# A minibinder against a COQ10 START domain-containing protein

The target is the coenzyme Q-binding protein COQ10 START domain-containing protein from Nocardioidaceae.

Target sequence, possibly a single domain: MSRTTLCSNRPRSGYGWDMATDVDIIETVNAPLDVTFAYVADYRTIPEWMFGVKKFEPVTDKDYGQGSVFDVSLSLGVPINTRIETVEFEEDKVIGMDSVKGFKAKSRWYFEADGPDRTKVTAKVSYELPFGPAGRGMGKIMQPFVKQAVNHISQHLKANLENRTTR

Starting binder: ELSLREGAIILARIEIEEHRYYLENGEAKGFLKANLDFVDDEEEKRKMVRKWLKEAEERLAELEKQ

All structures and binding outcomes here come from computation, and none has been measured.

## Trial 1: p.Glu1Gln, p.Gly7Phe, p.Leu11Lys, p.Glu17Met

The predicted outcome of these binder replacements is a large loss of affinity against the template (the best design so far, initially the starting binder).

In the first helix, binder Leu11 lies against target Gly77, Met138, Ile141, Met142 and Phe145. Lysine would bring charge into this oily patch, and phenylalanine at position 7 may crowd it. Both explanations are inferences, since the variant cannot be placed reliably.

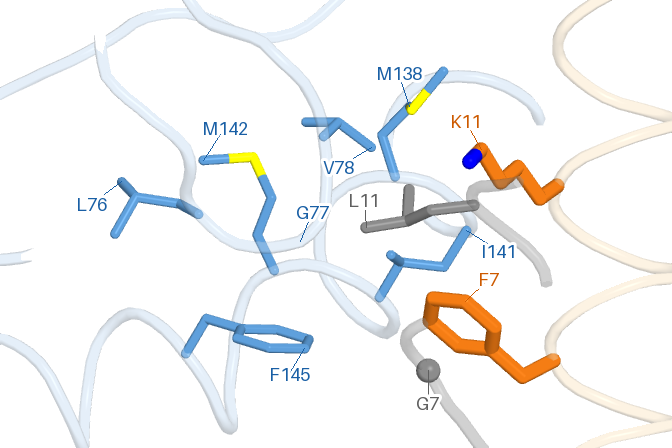
The sites of p.Leu11Lys and p.Gly7Phe near target Ile141 and Phe145, with old side chains gray, new ones orange and target residues blue. Here and below, any dashes link polar atoms that lie close in one sampled model; only those that persist from model to model count as bonds in the text.

## Trial 2: p.Leu2Tyr, p.Glu15Lys, p.Phe31Leu, p.Asp37Gly

The computed call for this set is weakened binding.

In the second helix, binder Phe31 touches target Val78, Phe103, Pro130 and Met138, and the smaller leucine no longer reaches Met138. Binder Gly37 keeps a backbone hydrogen bond to target Lys101 but loses aspartate's packing and its bond to target Gly102. Either loss could contribute.

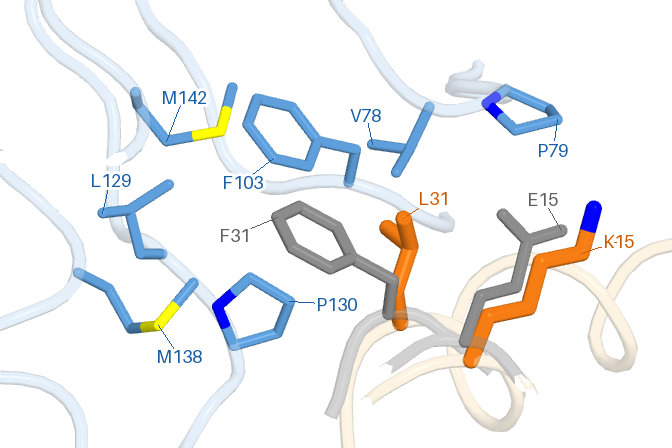
The sites of p.Phe31Leu and p.Glu15Lys, with target Val78, Pro79 and Met138.

## Trial 3: p.Leu4Pro, p.Glu15Asp, p.Asp37Leu, p.Phe38Asn

Relative to the template, these replacements are predicted to make a much poorer binder.

Binder Leu4 rests on target Pro144, Phe145 and Gln148, a surface that proline only grazes. Binder Leu37 loses the hydrogen bonds of aspartate, and Asn38 gives up phenylalanine's cover of target Asn81, Thr82 and Arg83. Both helices appear to lose grip.

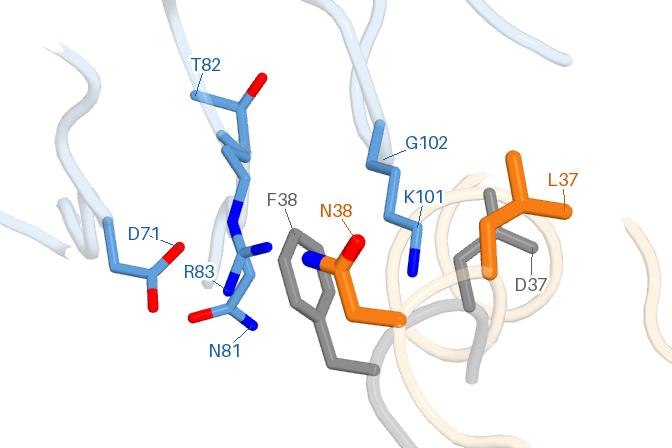
The sites of p.Phe38Asn and p.Asp37Leu, with target Asn81, Lys101 and Gly102.

## Trial 4: p.Phe31Tyr, p.Ala34Ser, p.Arg59Tyr

For this combination, the model expects binding to fall sharply.

Binder Tyr31 forms a hydrogen bond to the backbone of target Pro79 but leaves target Phe103 and Met138. Binder Asn35 and Asp37 also lose bonds to the target backbone, while Ser34 keeps alanine's contact with target Gly102. Accommodating tyrosine's hydroxyl may displace the helix.

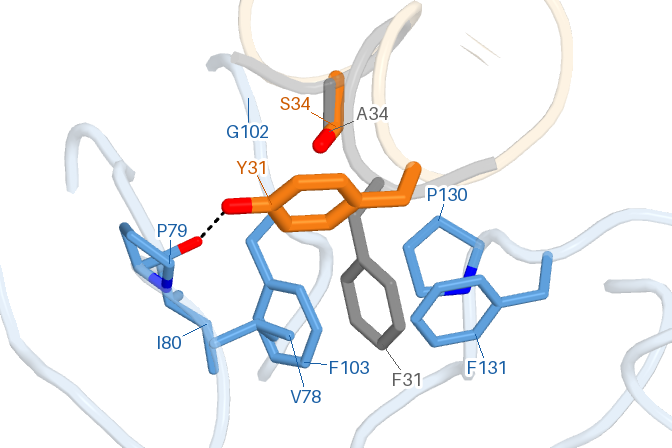
The sites of p.Phe31Tyr and p.Ala34Ser, with target Pro79, Gly102 and Pro130.

## Trial 5: p.Asp37Glu, p.Glu42Pro, p.Trp52Tyr, p.Lys65Ala

If these replacements are made, the binder is predicted to bind better.

In the third helix, binder Trp52 has no lasting contact, whereas tyrosine leans on target Pro79 and forms a hydrogen bond with target Asn81. Binder Glu37 preserves the bonds to target Lys101 and Gly102, and positions 42 and 65 stay off the interface. The tyrosine is a plausible cause, although it is not tested alone. All four replacements enter the template.

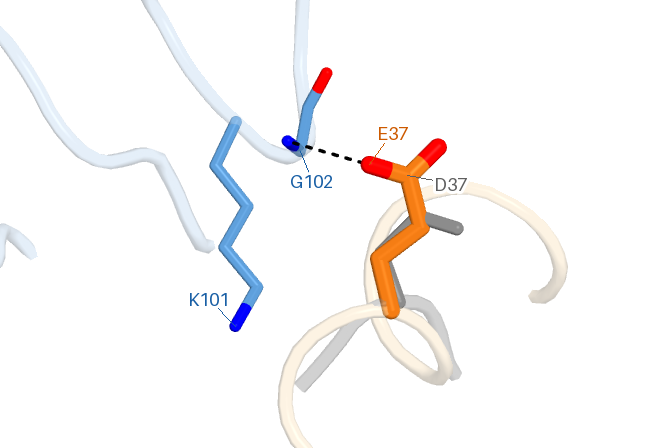
The site of p.Asp37Glu, with target Lys101 and Gly102.

## Trial 6: p.Glu1Val, p.Glu17Ser, p.Phe31Tyr, p.Ala34Leu

Once these replacements are introduced, the design becomes a far weaker binder in the model.

In the template, binder Glu1 forms a salt bridge with target Lys147, and binder Phe31 sits among hydrophobic side chains. Valine cannot keep that bridge, tyrosine adds a polar group, and leucine may crowd target Gly102. No dependable bound arrangement emerges to check these ideas.

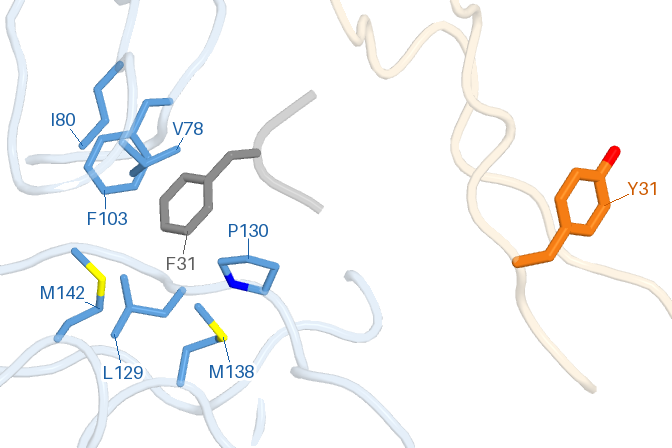
The site of p.Phe31Tyr, with the variant laid onto the earlier design's pose near target Val78, Phe103 and Met142.

## Trial 7: p.Gly7Ser, p.Ala34Ser, p.Phe38Thr

The predicted outcome of this set is a gain of affinity.

Binder Gly7 hardly reaches the target, but serine forms a hydrogen bond to the backbone of target Ile141 and fits against Pro144 and Phe145. A small polar side chain seems to suit this space between helices. Binder Ser34 still touches target Gly102, and binder Thr38 covers less than phenylalanine but retains target Asn81 and Thr82. Nearby, binder Asp40 gains a salt bridge with target Lys101, while binder Asn35 loses a hydrogen bond to target Asn81. The credit cannot be divided, and all three replacements enter the template.

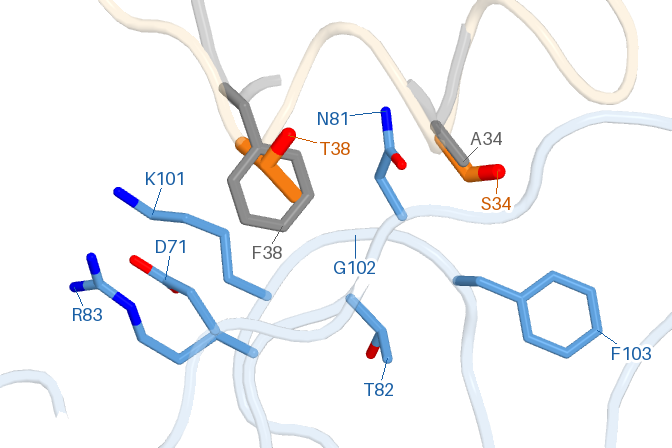
The sites of p.Phe38Thr and p.Ala34Ser, with target Asn81, Thr82 and Gly102.

## Trial 8: p.Ser3Met, p.Ala8Ile, p.Ile14Met

The computed call for these replacements is weakened binding relative to the new template.

Binder Met14 reaches target Phe131 and Met138, but binder Phe31 loses Met138, and binder Leu4 and Ser7 lose target Gln148 and Pro144 respectively. The new side chains may disturb an existing fit.

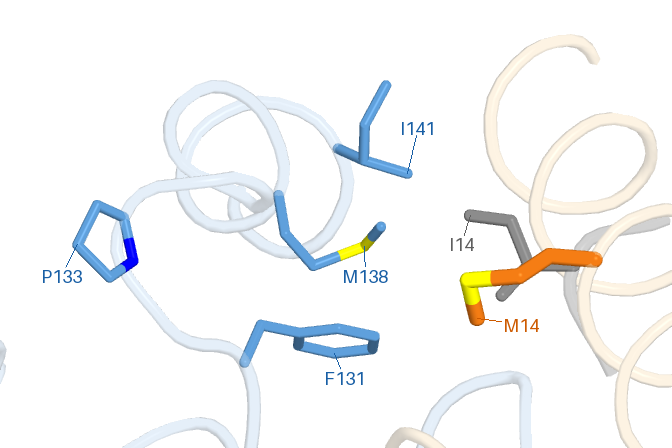
The site of p.Ile14Met, with target Phe131 and Met138.

## Trial 9: p.Leu2Trp, p.Ala8Val, p.Phe31Ile, p.Thr38Val

Relative to the template, this set makes a much poorer predicted binder.

Binder Ile31 retains target Val78 and Pro130 but loses Phe103, Leu129, Met138 and Met142. A short, branched side chain probably cannot fill the space that the ring occupies. Added contacts from binder Trp2 and Val38 apparently do not compensate.

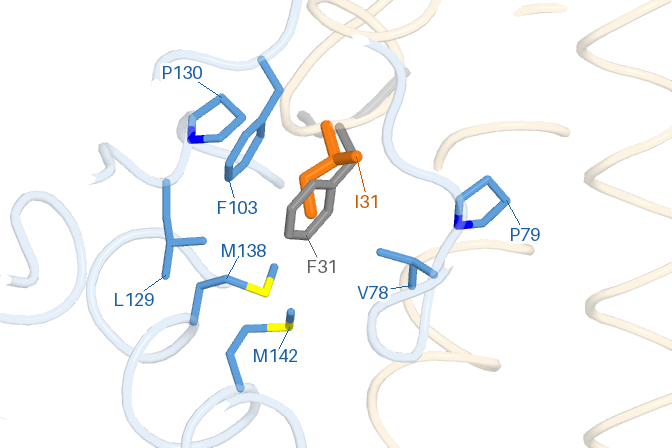
The site of p.Phe31Ile, with target Val78, Phe103 and Pro130.

## Trial 10: p.Leu4Glu, p.Asn35Arg, p.Arg59Val

For these replacements, the model expects binding to fall steeply.

Binder Glu4 keeps only target Phe145 from leucine's patch, placing charge against a nonpolar ring. Binder Asn35 forms hydrogen bonds to the backbone of target Pro79 and Asn81, and arginine loses the latter. A compact amide, able to donate and accept, probably matches this strand better.

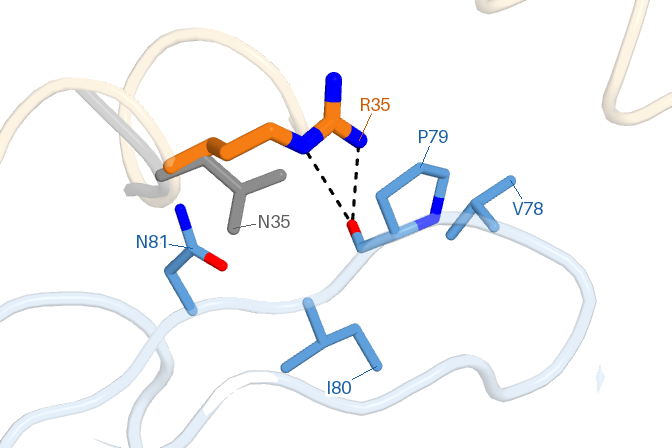
The site of p.Asn35Arg, with target Pro79, Ile80 and Asn81.

## Trial 11: p.Leu2Met, p.Ser3Trp, p.Tyr52Asp

If these replacements are made, the binder is expected to bind worse.

Binder Asp52 loses tyrosine's contacts with target Pro79 and Asn81, presumably for lack of reach. Binder Met2 also lets go of target Ile141. New packing of binder Trp3 against target Pro144 seems insufficient to offset this.

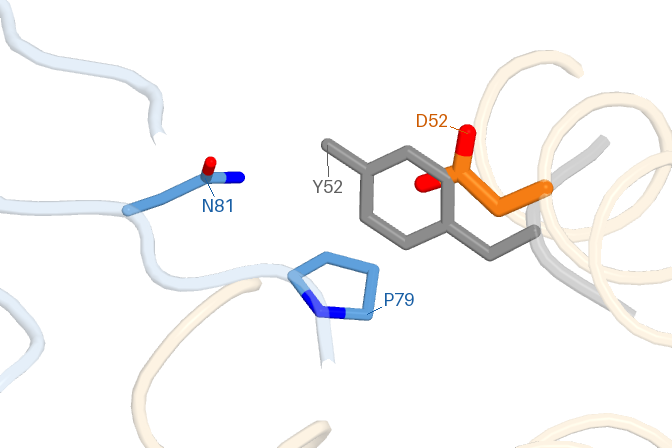
The site of p.Tyr52Asp, with target Pro79 and Asn81.

## Trial 12: p.Glu15Gly, p.Ser34Phe, p.Thr38Leu

Once this set is introduced, the design becomes a weaker binder by prediction.

Binder Phe34 and Leu38 touch more of the target than their predecessors. However, binder Gly15 loses target Pro79, and the salt bridge from binder Asp40 to target Lys101 disappears. Glycine may also destabilize the first helix.

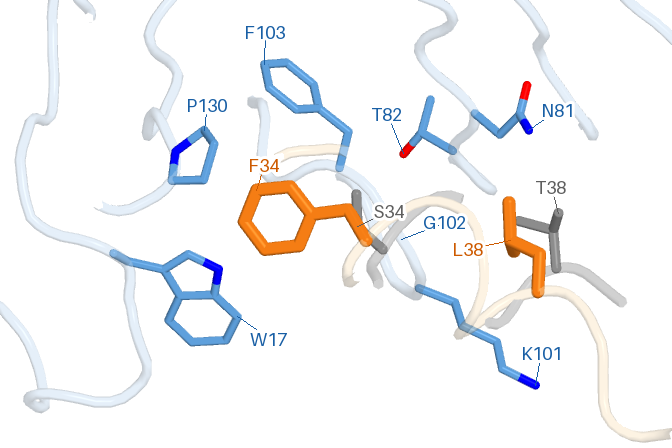
The sites of p.Thr38Leu and p.Ser34Phe, with target Lys101, Phe103 and Pro130.

## Trial 13: p.Ser7Ile, p.Leu11Phe, p.Glu15Tyr, p.Thr38Leu

The computed call for this combination is weakened binding.

Binder Ile7 lacks a hydroxyl and loses the bond to the backbone of target Ile141. Binder Phe11 reaches target Leu76 and Met138 but leaves Gly77, Val78, Ile141 and Phe145. These losses may outweigh a new hydrogen bond from binder Tyr15 to the backbone of target Pro79.

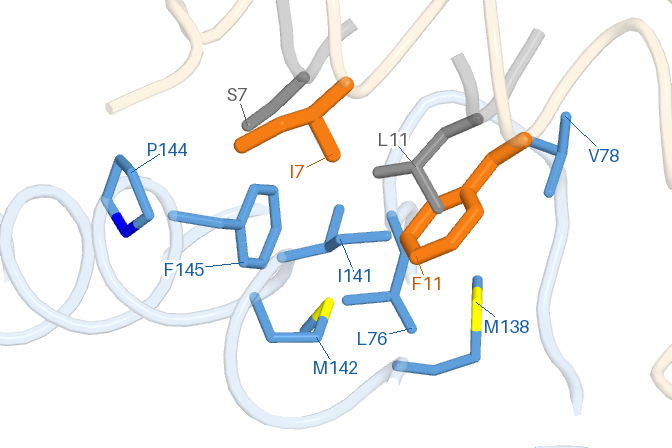
The sites of p.Leu11Phe and p.Ser7Ile, with target Leu76, Ile141 and Phe145.

## Trial 14: p.Ser3Asp, p.Ile10Thr, p.Phe31Arg, p.Tyr52Ala

The predicted outcome of these replacements is a large loss of affinity.

Binder Arg31 holds only target Val78 and Pro130, as might be expected of a charged group that is costly to bury. Binder Ala52 also loses target Pro79 and Asn81, so the result may reflect damage at both positions.

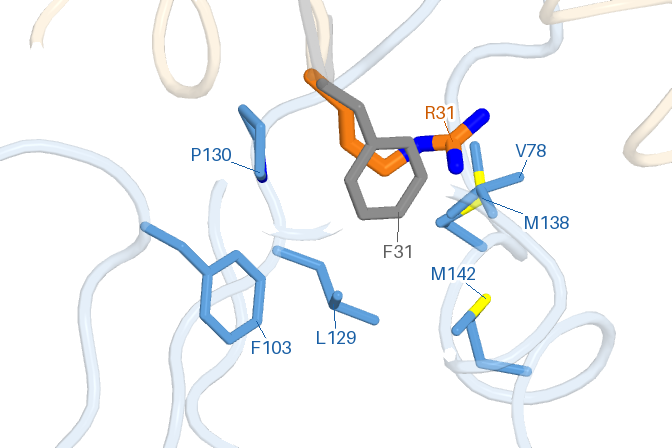
The site of p.Phe31Arg, with target Val78, Phe103 and Pro130.

## Trial 15: p.Ser34Lys, p.Asn35Asp, p.Glu37Gln

Relative to the template, this set is modelled as a far poorer binder.

Binder Lys34 gains packing but approaches target Lys104, where like charges probably repel. Binder Asp35 still bonds to target Asn81 but loses the backbone of target Pro79, plausibly because a carboxylate cannot donate a hydrogen bond.

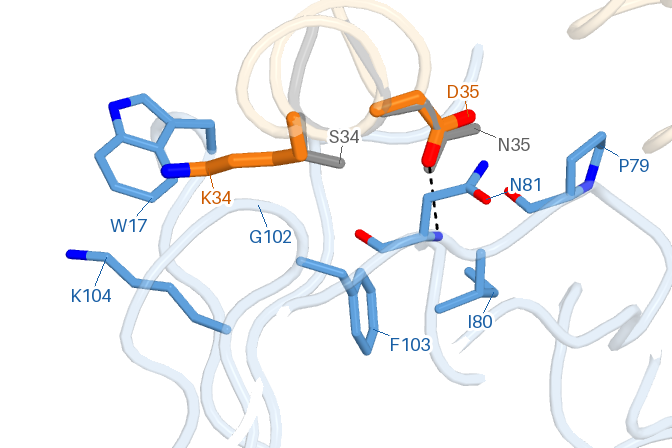
The sites of p.Ser34Lys and p.Asn35Asp, with target Pro79, Asn81 and Lys104.

## Trial 16: p.Leu4Lys, p.Glu15Asp, p.Glu37Lys, p.Arg59Lys

For this set, the model expects binding to fall greatly.

Binder Lys4 loses all of leucine's contacts, and the binder sits differently on the target. Binder Asp15 now pairs with target Arg10 and Lys124, and binder Lys37 with target Asp98. These salt bridges appear to be a poor substitute for the original fit.

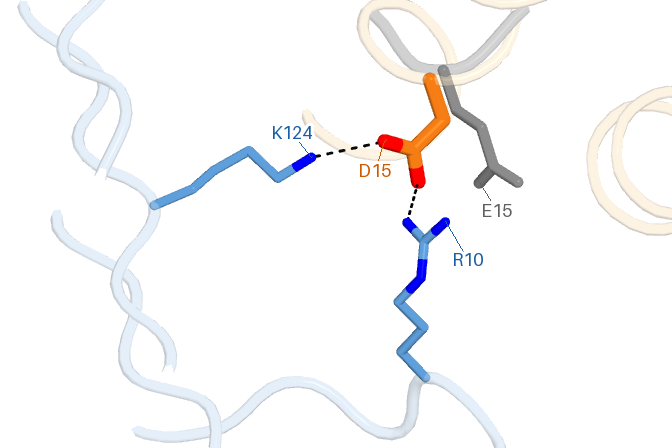
The site of p.Glu15Asp near target Arg10 and Lys124, with the old binder laid onto the new pose.

## Trial 17: p.Leu2Val, p.Leu4Phe, p.Ile10Val

If these replacements are made, the binder is predicted to bind less well.

Binder Phe4 and Val10 keep their predecessors' partners, but the shorter Val2 loses target Ile141. Farther away, binder Phe31 trades target Phe103 and Met138 for Ile80 and Phe131. Shape seems to matter even when every replacement stays hydrophobic.

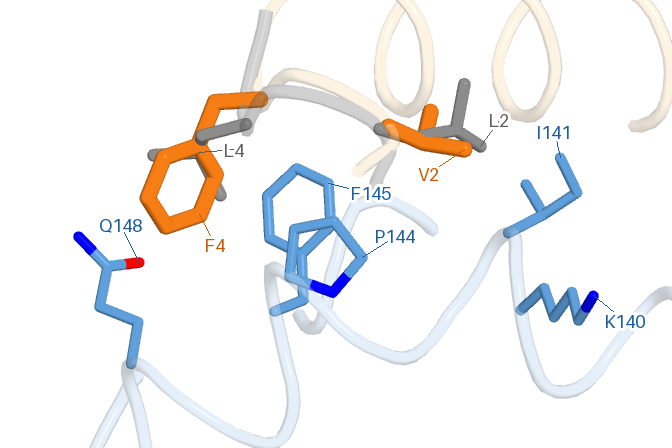
The sites of p.Leu4Phe and p.Leu2Val, with target Ile141, Pro144 and Phe145.

## Trial 18: p.Leu4Ala, p.Leu11Phe, p.Ser34Asp

Once these replacements are introduced, the design is expected to be a weaker binder.

Binder Ala4 only brushes target Pro144, Phe145 and Gln148, and binder Ala8 loses Phe145. Here binder Phe11 keeps all of leucine's partners and adds target Met138, so looser packing near the start of the helix is a plausible explanation.

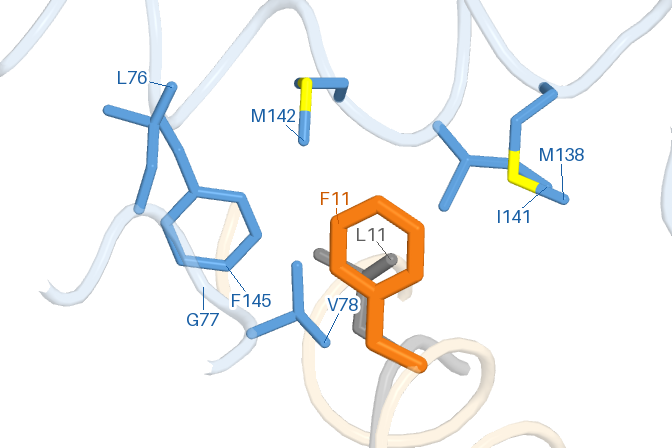
The site of p.Leu11Phe, with target Met138, Met142 and Phe145.

## Trial 19: p.Ala8Ile, p.Glu15Lys, p.Phe31Gln

The predicted outcome of this combination is a large loss of affinity.

Binder Gln31 gains a hydrogen bond to the backbone of target Pro79 but loses target Val78, Leu129, Met138 and Met142. That polar contact probably cannot repay the lost hydrophobic packing. Binder Leu4, Ser34 and Asn35 lose contacts as well.

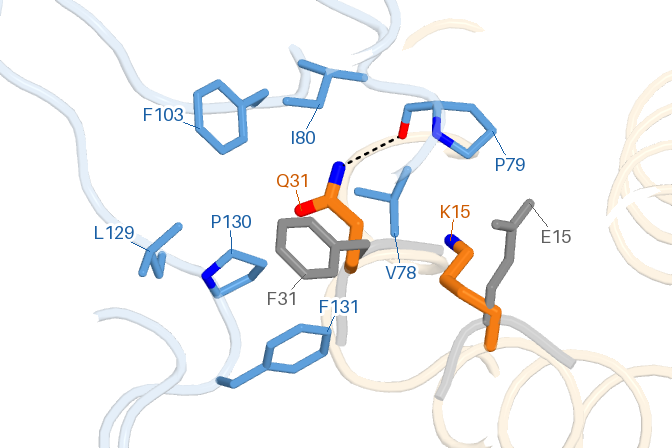
The sites of p.Phe31Gln and p.Glu15Lys, with target Val78, Pro79 and Phe103.

## The resulting design

The best design comes from trial 7 and is predicted to bind far better than the starting binder. It carries p.Asp37Glu, p.Glu42Pro, p.Trp52Tyr and p.Lys65Ala from trial 5, together with p.Gly7Ser, p.Ala34Ser and p.Phe38Thr.

Final sequence: ELSLRESAIILARIEIEEHRYYLENGEAKGFLKSNLETVDDPEEKRKMVRKYLKEAEERLAELEAQ

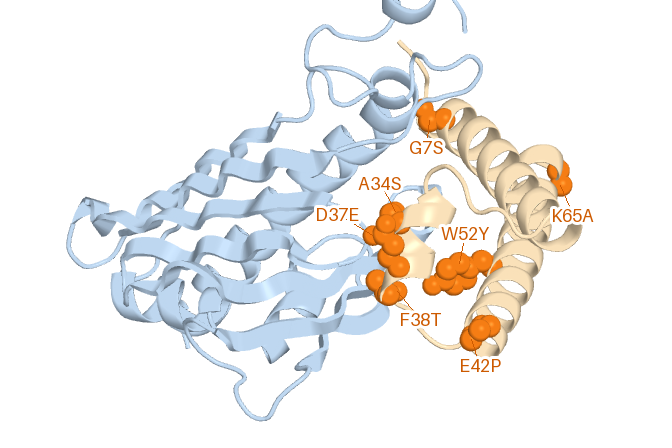
The whole final complex, with the target pale blue, the binder pale orange and side chains that differ from the start as orange spheres.

## What this target wants from a binder

Because replacements always come in groups, preferences at single positions are inferences.

Along the target helix from Met138 to Gln148, the predictions favor closely fitted hydrophobic side chains: leucine at binder positions 2, 4 and 11, alanine at 8 and isoleucine at 10. Among them, serine at 7 supplies a hydrogen bond to the target backbone. They also favor phenylalanine at binder position 31, which spans target Val78, Phe103, Leu129, Pro130, Met138 and Met142. Every variant that replaces it fares worse.

Along the target strand around Pro79 and Asn81, the predictions favor hydrogen bonds from binder Asn35 and Tyr52, with Glu15 and Thr38 packed alongside. Near target Lys101 and Gly102, they favor a small residue at binder position 34 and acidic ones at 37 and 40.

The predictions disfavor charge at binder positions 4, 11 and 31, lysine beside target Lys104, short side chains at binder position 52, and added bulk that gains new contacts at the expense of established ones.